# Nanobody design review: an archaeal DUF3795 domain-containing protein

Target sequence: MKAPSVRMAACGLDCQTCSLRTFPFDSEAAEEALSWYRKQGWLEEGEGVEEAVVKGLYCKGCHGPRNEHWSPDCWILACCVDARNLDTCTECREFPCKRLLDWSEGNEAYSQALRNLHSISKDFAGREY

Starting nanobody, numbered sequentially along the chain: QVQLQESGGGLVQAGGSLRLSCATSTHMFGFINQAWFRQAPGKEREFVAVLNWNGGSTDYANSVKNRFTISRDNAKNTVYLQMNSLKPEDTAVYYCAAGPPNINYKKKPEYLNWGQGTQVTVSS

Predicted structure:
Amino acid sequence: MKAPSVRMAACGLDCQTCSLRTFPFDSEAAEEALSWYRKQGWLEEGEGVEEAVVKGLYCKGCHGPRNEHWSPDCWILACCVDARNLDTCTECREFPCKRLLDWSEGNEAYSQALRNLHSISKDFAGREY
Amino acid sequence: QVQLQESGGGLVQAGGSLRLSCATSTHMFGFINQAWFRQAPGKEREFVAVLNWNGGSTDYANSVKNRFTISRDNAKNTVYLQMNSLKPEDTAVYYCAAGPPNINYKKKPEYLNWGQGTQVTVSS
Repeated sequence: MKAPSVRMAACGLDCQTCSLRTFPFDSEAAEEALSWYRKQGWLEEGEGVEEAVVKGLYCKGCHGPRNEHWSPDCWILACCVDARNLDTCTECREFPCKRLLDWSEGNEAYSQALRNLHSISKDFAGREY
Repeated sequence: QVQLQESGGGLVQAGGSLRLSCATSTHMFGFINQAWFRQAPGKEREFVAVLNWNGGSTDYANSVKNRFTISRDNAKNTVYLQMNSLKPEDTAVYYCAAGPPNINYKKKPEYLNWGQGTQVTVSS
């Protein structure tokens, strides 16, 4: 069974291919996610996909149920989705805001997330904005 | 298994400063919360500070707020606890901890991975 399609994360991370979301539906994602859970000690050697899901070790994306998100207390989720009712930060008139820029400089994955947001932003061309 | 290794503990006089480090053997900084706890003799282990997996949010126990700062160096896979204005009451074994951000550690503490601990002793 295929993973349900999802929108991009509010911060620009690629939830479509994230193994924390896709592992119940894709065997390569399962190998990756379950191996990591076992290294953390959250999953026993004899436990598999069903046990990981029952334990809540999964994510349904920024636009899924909050209690099924990997990080329900994420500040980007609280600001973008909860307070402003936006799909991604590109819809915010302050985009890209200082807090988001500072966050994106923290590592390459976050920098790539910001580049993903720019690639879909109508203001990216730099014309009237 | 995940390995959390604390260092930087020691003996320090009241009013002094100390920085604890917690190194990890995996690339866990992208998807876990990292925290510090402490345990004084004869007392239960108590929360000190937590850093959200995306690096944007911190929280502190009231007893250490404005004196302690949790931070992270992603390039070194290391989390720090900067402890300033130390008091004798801060004497404890300090433990680095890590766990999934969507698990309430008070209800399900078994999801926290723990380091071995490092002793901090604050003399007057």

The structures and binding effects described here, however plausible, are computed predictions rather than measurements.

## 1. N52I

Carrying N52I, the modelled complex appears far less stable than the starting design, which remains the current lead. The binder's Asn52, in CDR2, hydrogen-bonds to target Ser71 and Asp73, whereas the isoleucine variant yields no reliable binding geometry. Isoleucine's side chain cannot form those bonds, which suggests that this polar patch is a poor home for a purely hydrophobic residue.

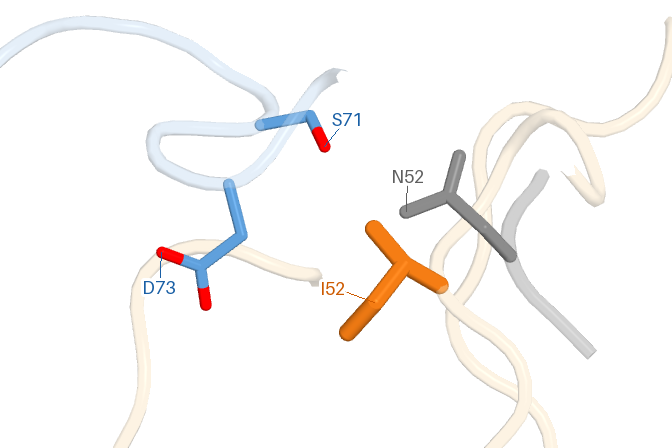
N52I beside target Ser71 and Asp73, with the old side chain in gray, the new one in orange and target residues in blue. Here and below, any dashes link polar atoms that lie close in one sampled model; the discussion ignores those that don't recur across predictions.

## 2. N54Y + N113V

N54Y + N113V is predicted to strongly disfavor binding. In the current lead, CDR2 Asn54 rests against target Cys74 and hydrogen-bonds through its backbone to target Trp103, while CDR3 Asn113 bonds to the backbone of target Gln40. The variant cannot be placed with confidence. Tyrosine's bulk or valine's lack of a polar group could be responsible.

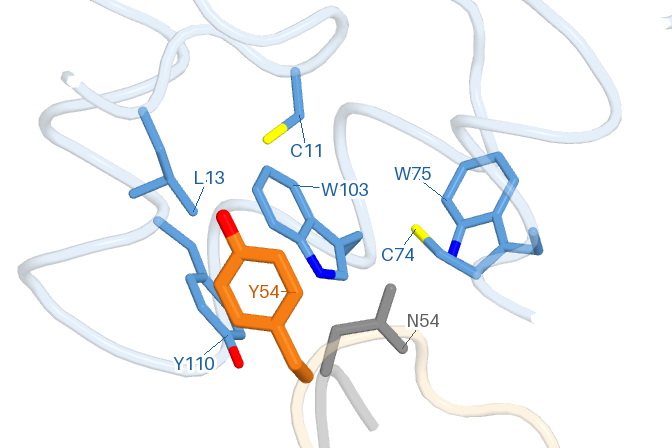
N54Y, with the variant laid onto the earlier design's pose, near target Cys74, Trp75, Trp103 and Tyr110.

## 3. G30P + Y111I

Introduced into the current lead, G30P + Y111I produces a predicted gain in binding, and both changes are carried forward. In CDR1, Gly30 only grazes target Tyr110, and Pro30 lightly touches both that residue and target Trp36. In CDR3, Ile111 keeps Tyr111's contact with target Trp42 but loses a backbone hydrogen bond to it, along with the contact with target Lys55.

The contacts do not explain the gain. Proline may stiffen CDR1 in a useful shape, and isoleucine offers a compact hydrophobic partner for tryptophan, but neither change can be credited alone.

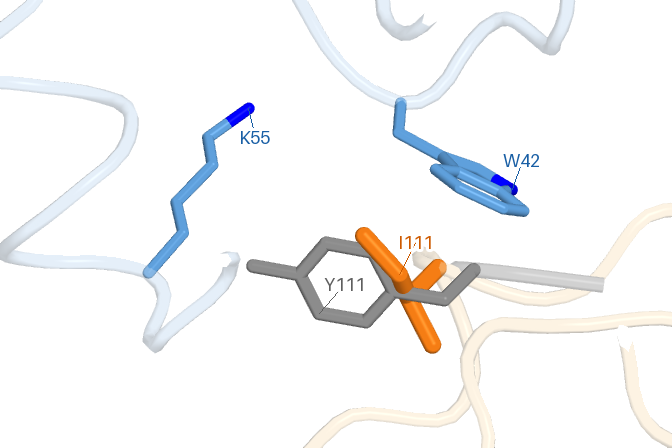
Y111I beside target Trp42 and Lys55.

## 4. N54A

For N54A, the predicted binding verdict is unfavorable. In the current lead, the binder's Asn54 lies against target Trp103 and makes a backbone hydrogen bond to it. Ala54 merely brushes target Trp75, Trp103 and Tyr110. Alanine has the same backbone groups, so the loss of that bond suggests that the smaller side chain lets the loop settle differently.

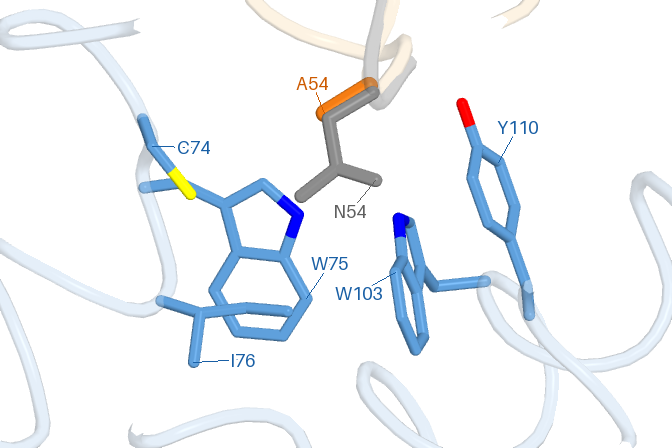
N54A among target Cys74, Trp75, Ile76, Trp103 and Tyr110.

## 5. N52L + N102D

If N52L + N102D is tested, it is expected to come out far behind the current lead. The binder's Asn52 bonds to target Ser71 and Asp73. CDR3 Asn102 lies against target Trp70 and Pro72, shares a backbone-to-backbone hydrogen bond with Trp70, and bonds to the backbone of target Gly56.

No dependable model of the complex emerges. Leucine repeats the hydrophobic replacement of variant 1, while aspartate swaps a hydrogen-bond donor for a negative charge that would pair poorly with a backbone carbonyl. Either could account for the loss.

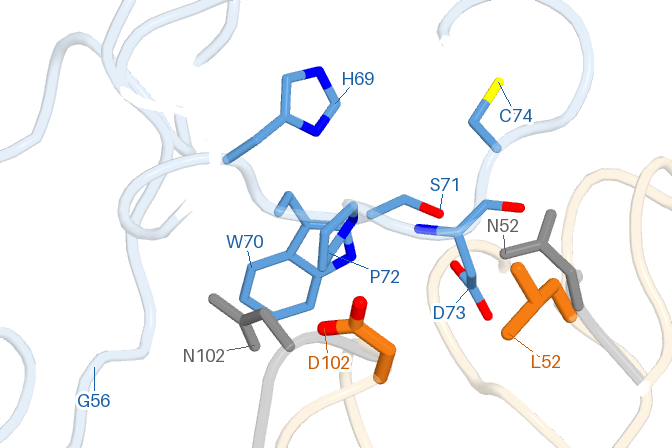
N52L + N102D, with the variant laid onto the earlier design's pose, near target Gly56 and the stretch from His69 to Cys74.

## 6. F31L + P101I

Against this target, F31L + P101I is predicted to be strongly unfavorable. CDR1 Phe31 nestles among target Leu20, Trp36 and Trp70, with a backbone hydrogen bond to Trp70, and CDR3 Pro101 sits against target Trp70 and Ser71. The variant's position on the target is uncertain. It removes both an aromatic ring and a backbone restraint next to Trp70, and their effects cannot be separated.

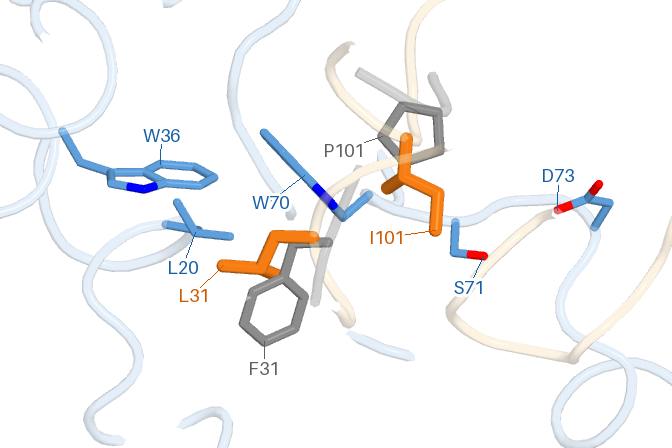
F31L + P101I near target Leu20, Trp36, Trp70, Ser71 and Asp73.

## 7. F31Y + S57K

Carrying F31Y + S57K, the modelled complex appears about as stable as the current lead, and neither change is kept. The binder's Tyr31 retains the Trp36 contact and the backbone bond to target Trp70, but no longer presses against target Leu20 or Trp70. In CDR2, Lys57 only skims target Asp73, whose backbone Ser57 had hydrogen-bonded. The opposite charges form no salt bridge.

Elsewhere, the binder's Asn52 loses its bond to target Ser71, while its Phe29 gains contact with target Asn107 and Tyr110, and its Asn54 with target Cys74. These gains and losses may roughly cancel.

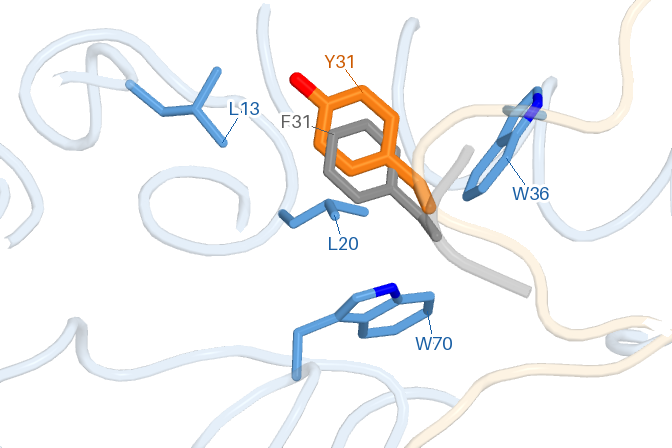
F31Y among target Leu13, Leu20, Trp36 and Trp70.

## 8. F31L + G99D

F31L + G99D, within the binding loops, is predicted to weigh heavily against binding. The binder's Phe31 contacts target Leu20, Trp36 and Trp70, while CDR3 Gly99 scarcely reaches target Trp42. The variant finds no convincing placement. Losing the ring may matter, as may putting a charge beside tryptophan or giving up the backbone freedom of glycine.

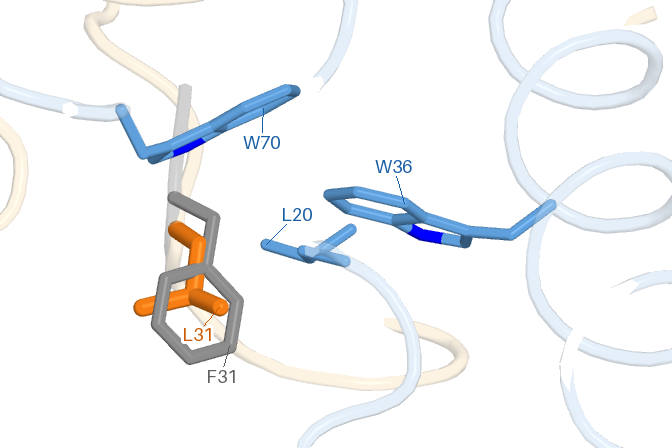
F31L beside target Leu20, Trp36 and Trp70.

## 9. N52R + N54A + G55S

Introduced into the current lead, N52R + N54A + G55S produces a predicted gain in binding, and all three CDR2 changes are carried forward. Arg52 stays against target Asp73 but gives up Asn52's hydrogen bonds to it and to Ser71. Ala54 moves from target Trp103 to Asp73 and Cys74. Where Gly55 had no consistent contact, Ser55 lies against Asp73 and bonds to it through both side chain and backbone.

The wider interface shifts too. The binder's Trp53 trades its contacts with target Ser71 for a hydrogen bond to Tyr110, its Phe31 leaves target Leu20 and gains Tyr110, and its framework Val2 meets target Lys39.

Serine's hydroxyl suits a carboxylate and may take over Asn52's role, although no variant isolates that benefit. N54A is unfavorable alone in variant 4, so its effect either depends on its neighbors or is outweighed by theirs.

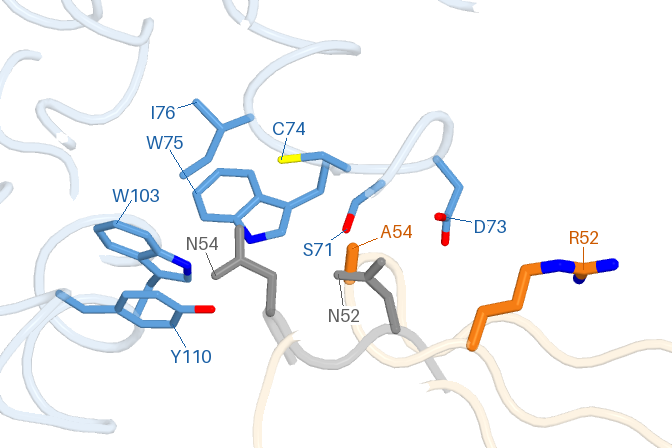
N52R and N54A near target Ser71, Asp73, Cys74, Trp75, Trp103 and Tyr110.

## 10. I32L + G99Q + N113E

For I32L + G99Q + N113E, the computed verdict is strongly unfavorable. In the current lead, CDR1 Ile32 fits against target Trp36, Gln40 and Trp42. The binder's Gly99 grazes Trp42, and its Asn113 touches Gln40 and bonds to that residue's backbone. The variant has no trustworthy bound model. Altered branching, added bulk and a new charge all arrive at one patch, so the cause is unresolved.

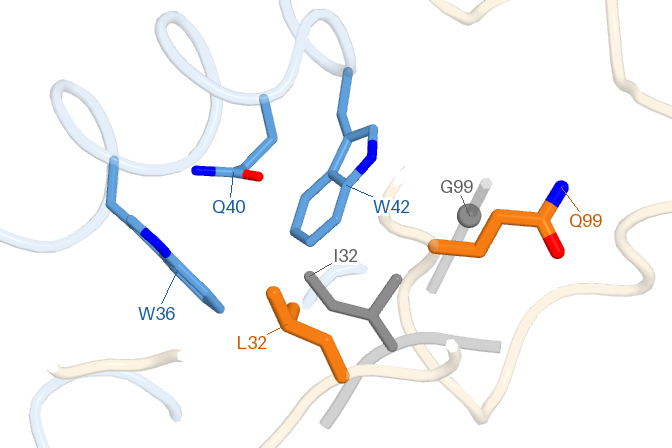
I32L and G99Q near target Trp36, Gln40 and Trp42.

## 11. A54M + G99F + P100M

If tested, A54M + G99F + P100M is expected to fall far behind the current lead. The binder's Ala54 touches target Asp73 and Cys74, its Gly99 lies at the edge of target Trp42, and CDR3 Pro100 sits among target Trp42, Leu57 and Trp70. The modelling cannot settle on a complex. Every replacement is larger and hydrophobic, so crowding or a reshaped CDR3 may outweigh any added nonpolar contact.

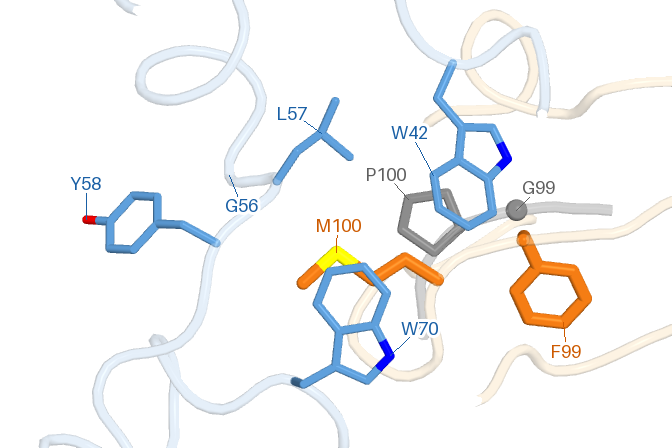
G99F and P100M near target Trp42, Gly56, Leu57, Tyr58 and Trp70.

## 12. F31W + I32L + N113L

The predicted effect of F31W + I32L + N113L on binding is strongly unfavorable. The binder's Phe31 now contacts target Trp70 and Tyr110, its Ile32 meets target Trp36, Gln40 and Trp42, and its Asn113 bonds to the Gln40 backbone. None of the new contacts can be assigned reliably. Tryptophan may be too large, and leucine at 113 cannot supply the side-chain bond. I32L, shared with variant 10, is also a possible cause.

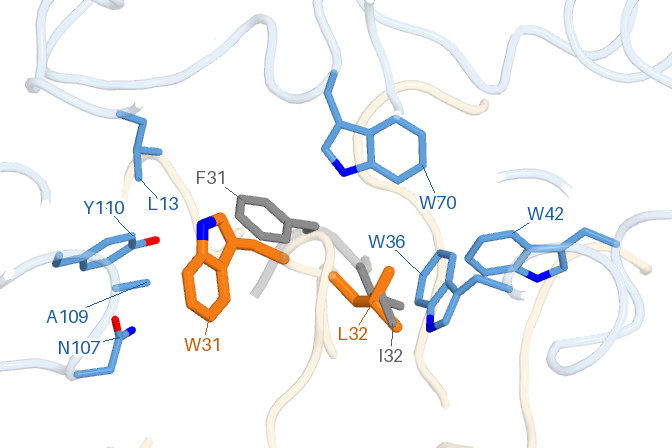
F31W and I32L near target Trp36, Trp42, Trp70 and Tyr110.

## 13. S55T + P100L

Carrying S55T + P100L, the modelled complex appears far less stable than the current lead. The binder's Ser55 bonds to target Asp73 and its Pro100 contacts target Trp42, Leu57 and Trp70, but the variant has no well-defined binding mode. Threonine keeps the hydroxyl, making the loss of proline's rigid ring the more tempting explanation, although the added methyl at 55 cannot be ruled out.

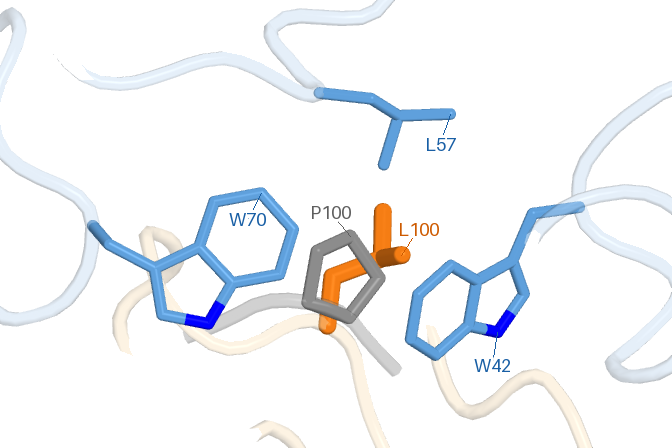
P100L beside target Trp42, Leu57 and Trp70.

## 14. S55Y

S55Y, within CDR2, is predicted to strongly disfavor binding. The binder's Tyr55 spreads across target Asp73, Cys74 and Trp75, replacing serine's hydrogen bonds with a bond to the Asp73 backbone. Arg52 on the binder now forms a salt bridge with Asp73. Its Trp53 switches its hydrogen bond from target Tyr110 to Ser71 while resting against Tyr110, and its Phe31 loses touch with Tyr110.

These contacts look reasonable and do not explain so large a loss. The bulky ring may force a poorer overall fit than serine allows.

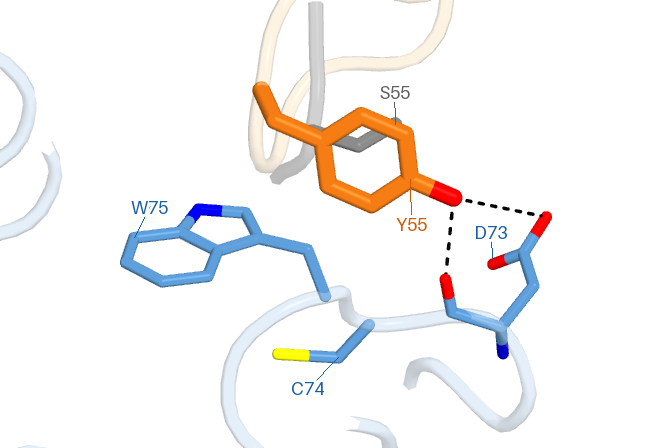
S55Y, with the old binder laid onto the new pose, beside target Asp73, Cys74 and Trp75.

## 15. I32M + G99R + I103L

Introduced into the current lead, I32M + G99R + I103L produces a large predicted loss in binding. The binder's Ile32 contacts target Trp36, Gln40 and Trp42, whereas its Gly99 only brushes Trp42, and CDR3 Ile103 is marginally in touch with target Lys55 and Gly56. The variant's docking is unresolved. Acidic, neutral, aromatic and basic replacements of Gly99 have now all accompanied large losses. This hints at a need for glycine, though each came with other changes.

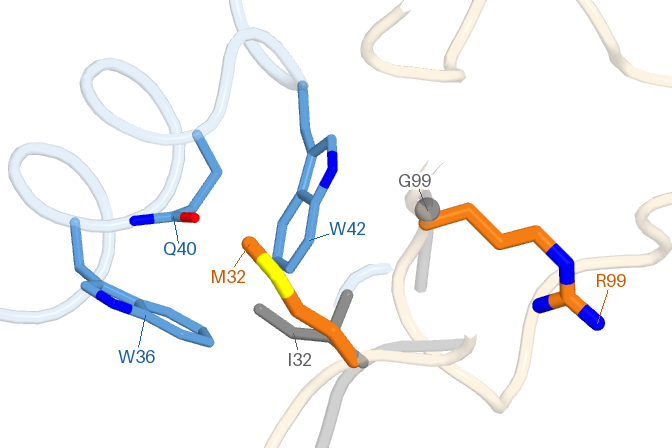
I32M and G99R near target Trp36, Gln40 and Trp42.

## 16. P30L + F31I

For P30L + F31I, the predicted verdict is strongly unfavorable. The binder's Pro30 rests on target Tyr110, whereas Leu30 only skims it and Asn107. Ile31 makes faint contact with target Trp70, losing Phe31's backbone bond and its close fit against Trp70 and Tyr110.

The binder's Val2 also loses target Lys39, its Ile32 loses target Gln40, and its Ser55 loses the backbone bond to target Asp73. The spread suggests that this CDR1 pair helps seat the whole nanobody.

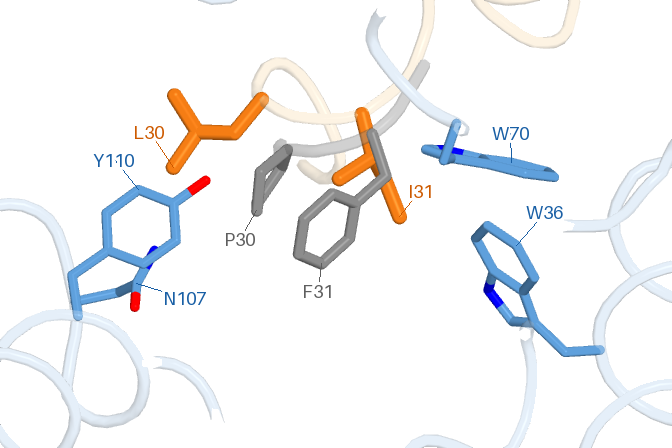
P30L + F31I near target Trp36, Trp70, Asn107 and Tyr110.

## 17. P101L

If P101L is tested, it is expected to come out far behind the current lead. The binder's Pro101 lies against target Trp70, and with leucine there no credible complex is obtained. This single change shows that hydrophobicity is not enough in the models. Proline's compact ring or its restraint on CDR3 probably matters, which also fits the isoleucine in variant 6.

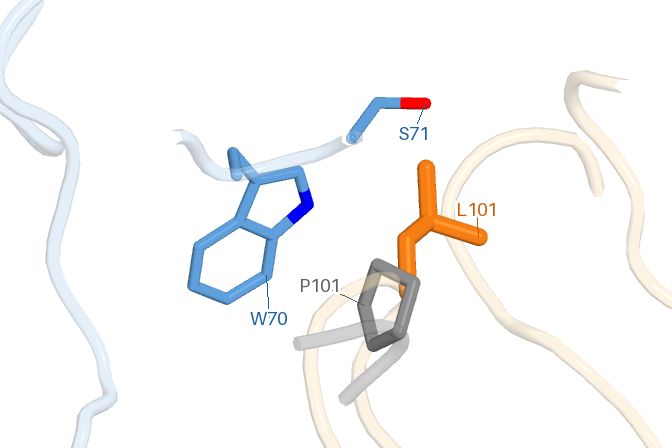
P101L beside target Trp70 and Ser71.

## 18. G56E

Against this target, G56E is predicted to be favorable, and it is carried forward. In the current lead, CDR2 Gly56 has no lasting contact. Glu56 lies against target Trp75, hydrogen-bonds to it and forms a salt bridge with target Arg99. The binder's Ala54 gains a backbone-to-backbone bond with Trp75, and its Pro101 regains target Ser71.

In exchange, the binder's Arg52 leaves target Asp73, its Ser55 loses the backbone bond to Asp73, and its Asn102 loses a bond to the backbone of target Tyr58. The net gain plausibly comes from a carboxylate long enough to reach both an arginine and a tryptophan.

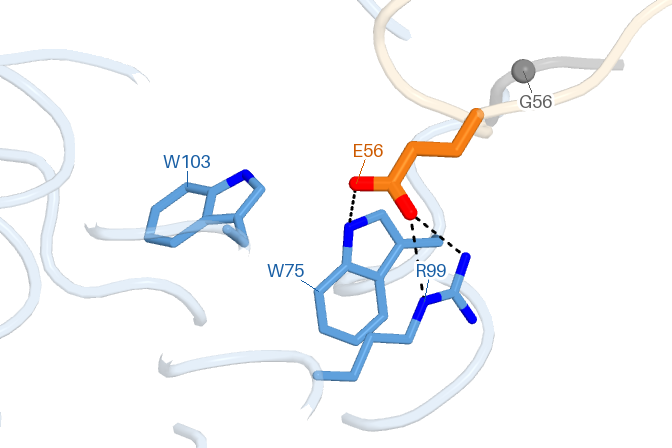
G56E near target Trp75, Arg99 and Trp103.

## The final design

The best design is variant 18, which carries G30P + N52R + N54A + G55S + G56E + Y111I. It is predicted to bind far better than the start, with moderate confidence in the modelled interface.

Final sequence: QVQLQESGGGLVQAGGSLRLSCATSTHMFPFINQAWFRQAPGKEREFVAVLRWASESTDYANSVKNRFTISRDNAKNTVYLQMNSLKPEDTAVYYCAAGPPNINYKKKPEILNWGQGTQVTVSS

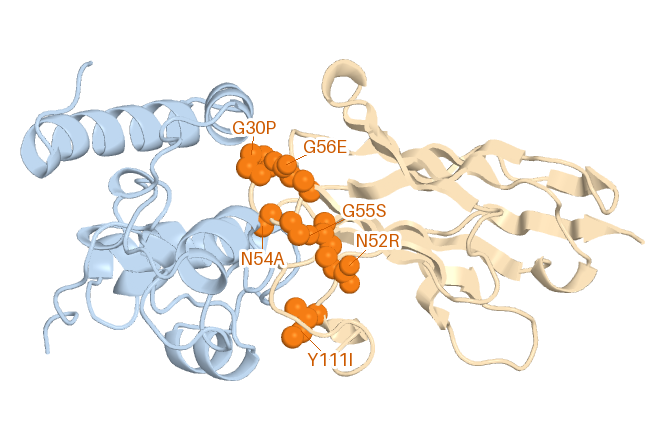
The whole final complex, with the target in pale blue, the binder in pale orange and the side chains that differ from the start as orange spheres.

## What this target wants from a binder

The predictions favor compact, shape-matched residues against the target's Trp36, Trp42, Leu57 and Trp70. On the binder, these are Ile32, Pro100 and Pro101, with Ile111 against Trp42. Position 31 appears to prefer phenylalanine or tyrosine, bonding through its backbone to target Trp70. The models also favor keeping Asn102 and Asn113, whose amides bond to the target backbone at Gly56 and Gln40. Among these positions, only Pro101 is tested alone.

Along the target's Asp73 to Trp75 stretch, the predictions favor polar partners in CDR2: a small hydroxyl at binder position 55 for Asp73, and glutamate at 56 for Trp75 and Arg99. Glu56 is the only predicted gain traced to a single change. Arg52, Ala54 and Ser55 are supported as a set, as are Pro30 and Ile111.

The predictions argue against isoleucine at binder position 52, tyrosine at 55 and leucine at 101. Less directly, they discourage aliphatic residues at 31, bulky ones at 54, and replacing Ile32, Gly99 or Pro100.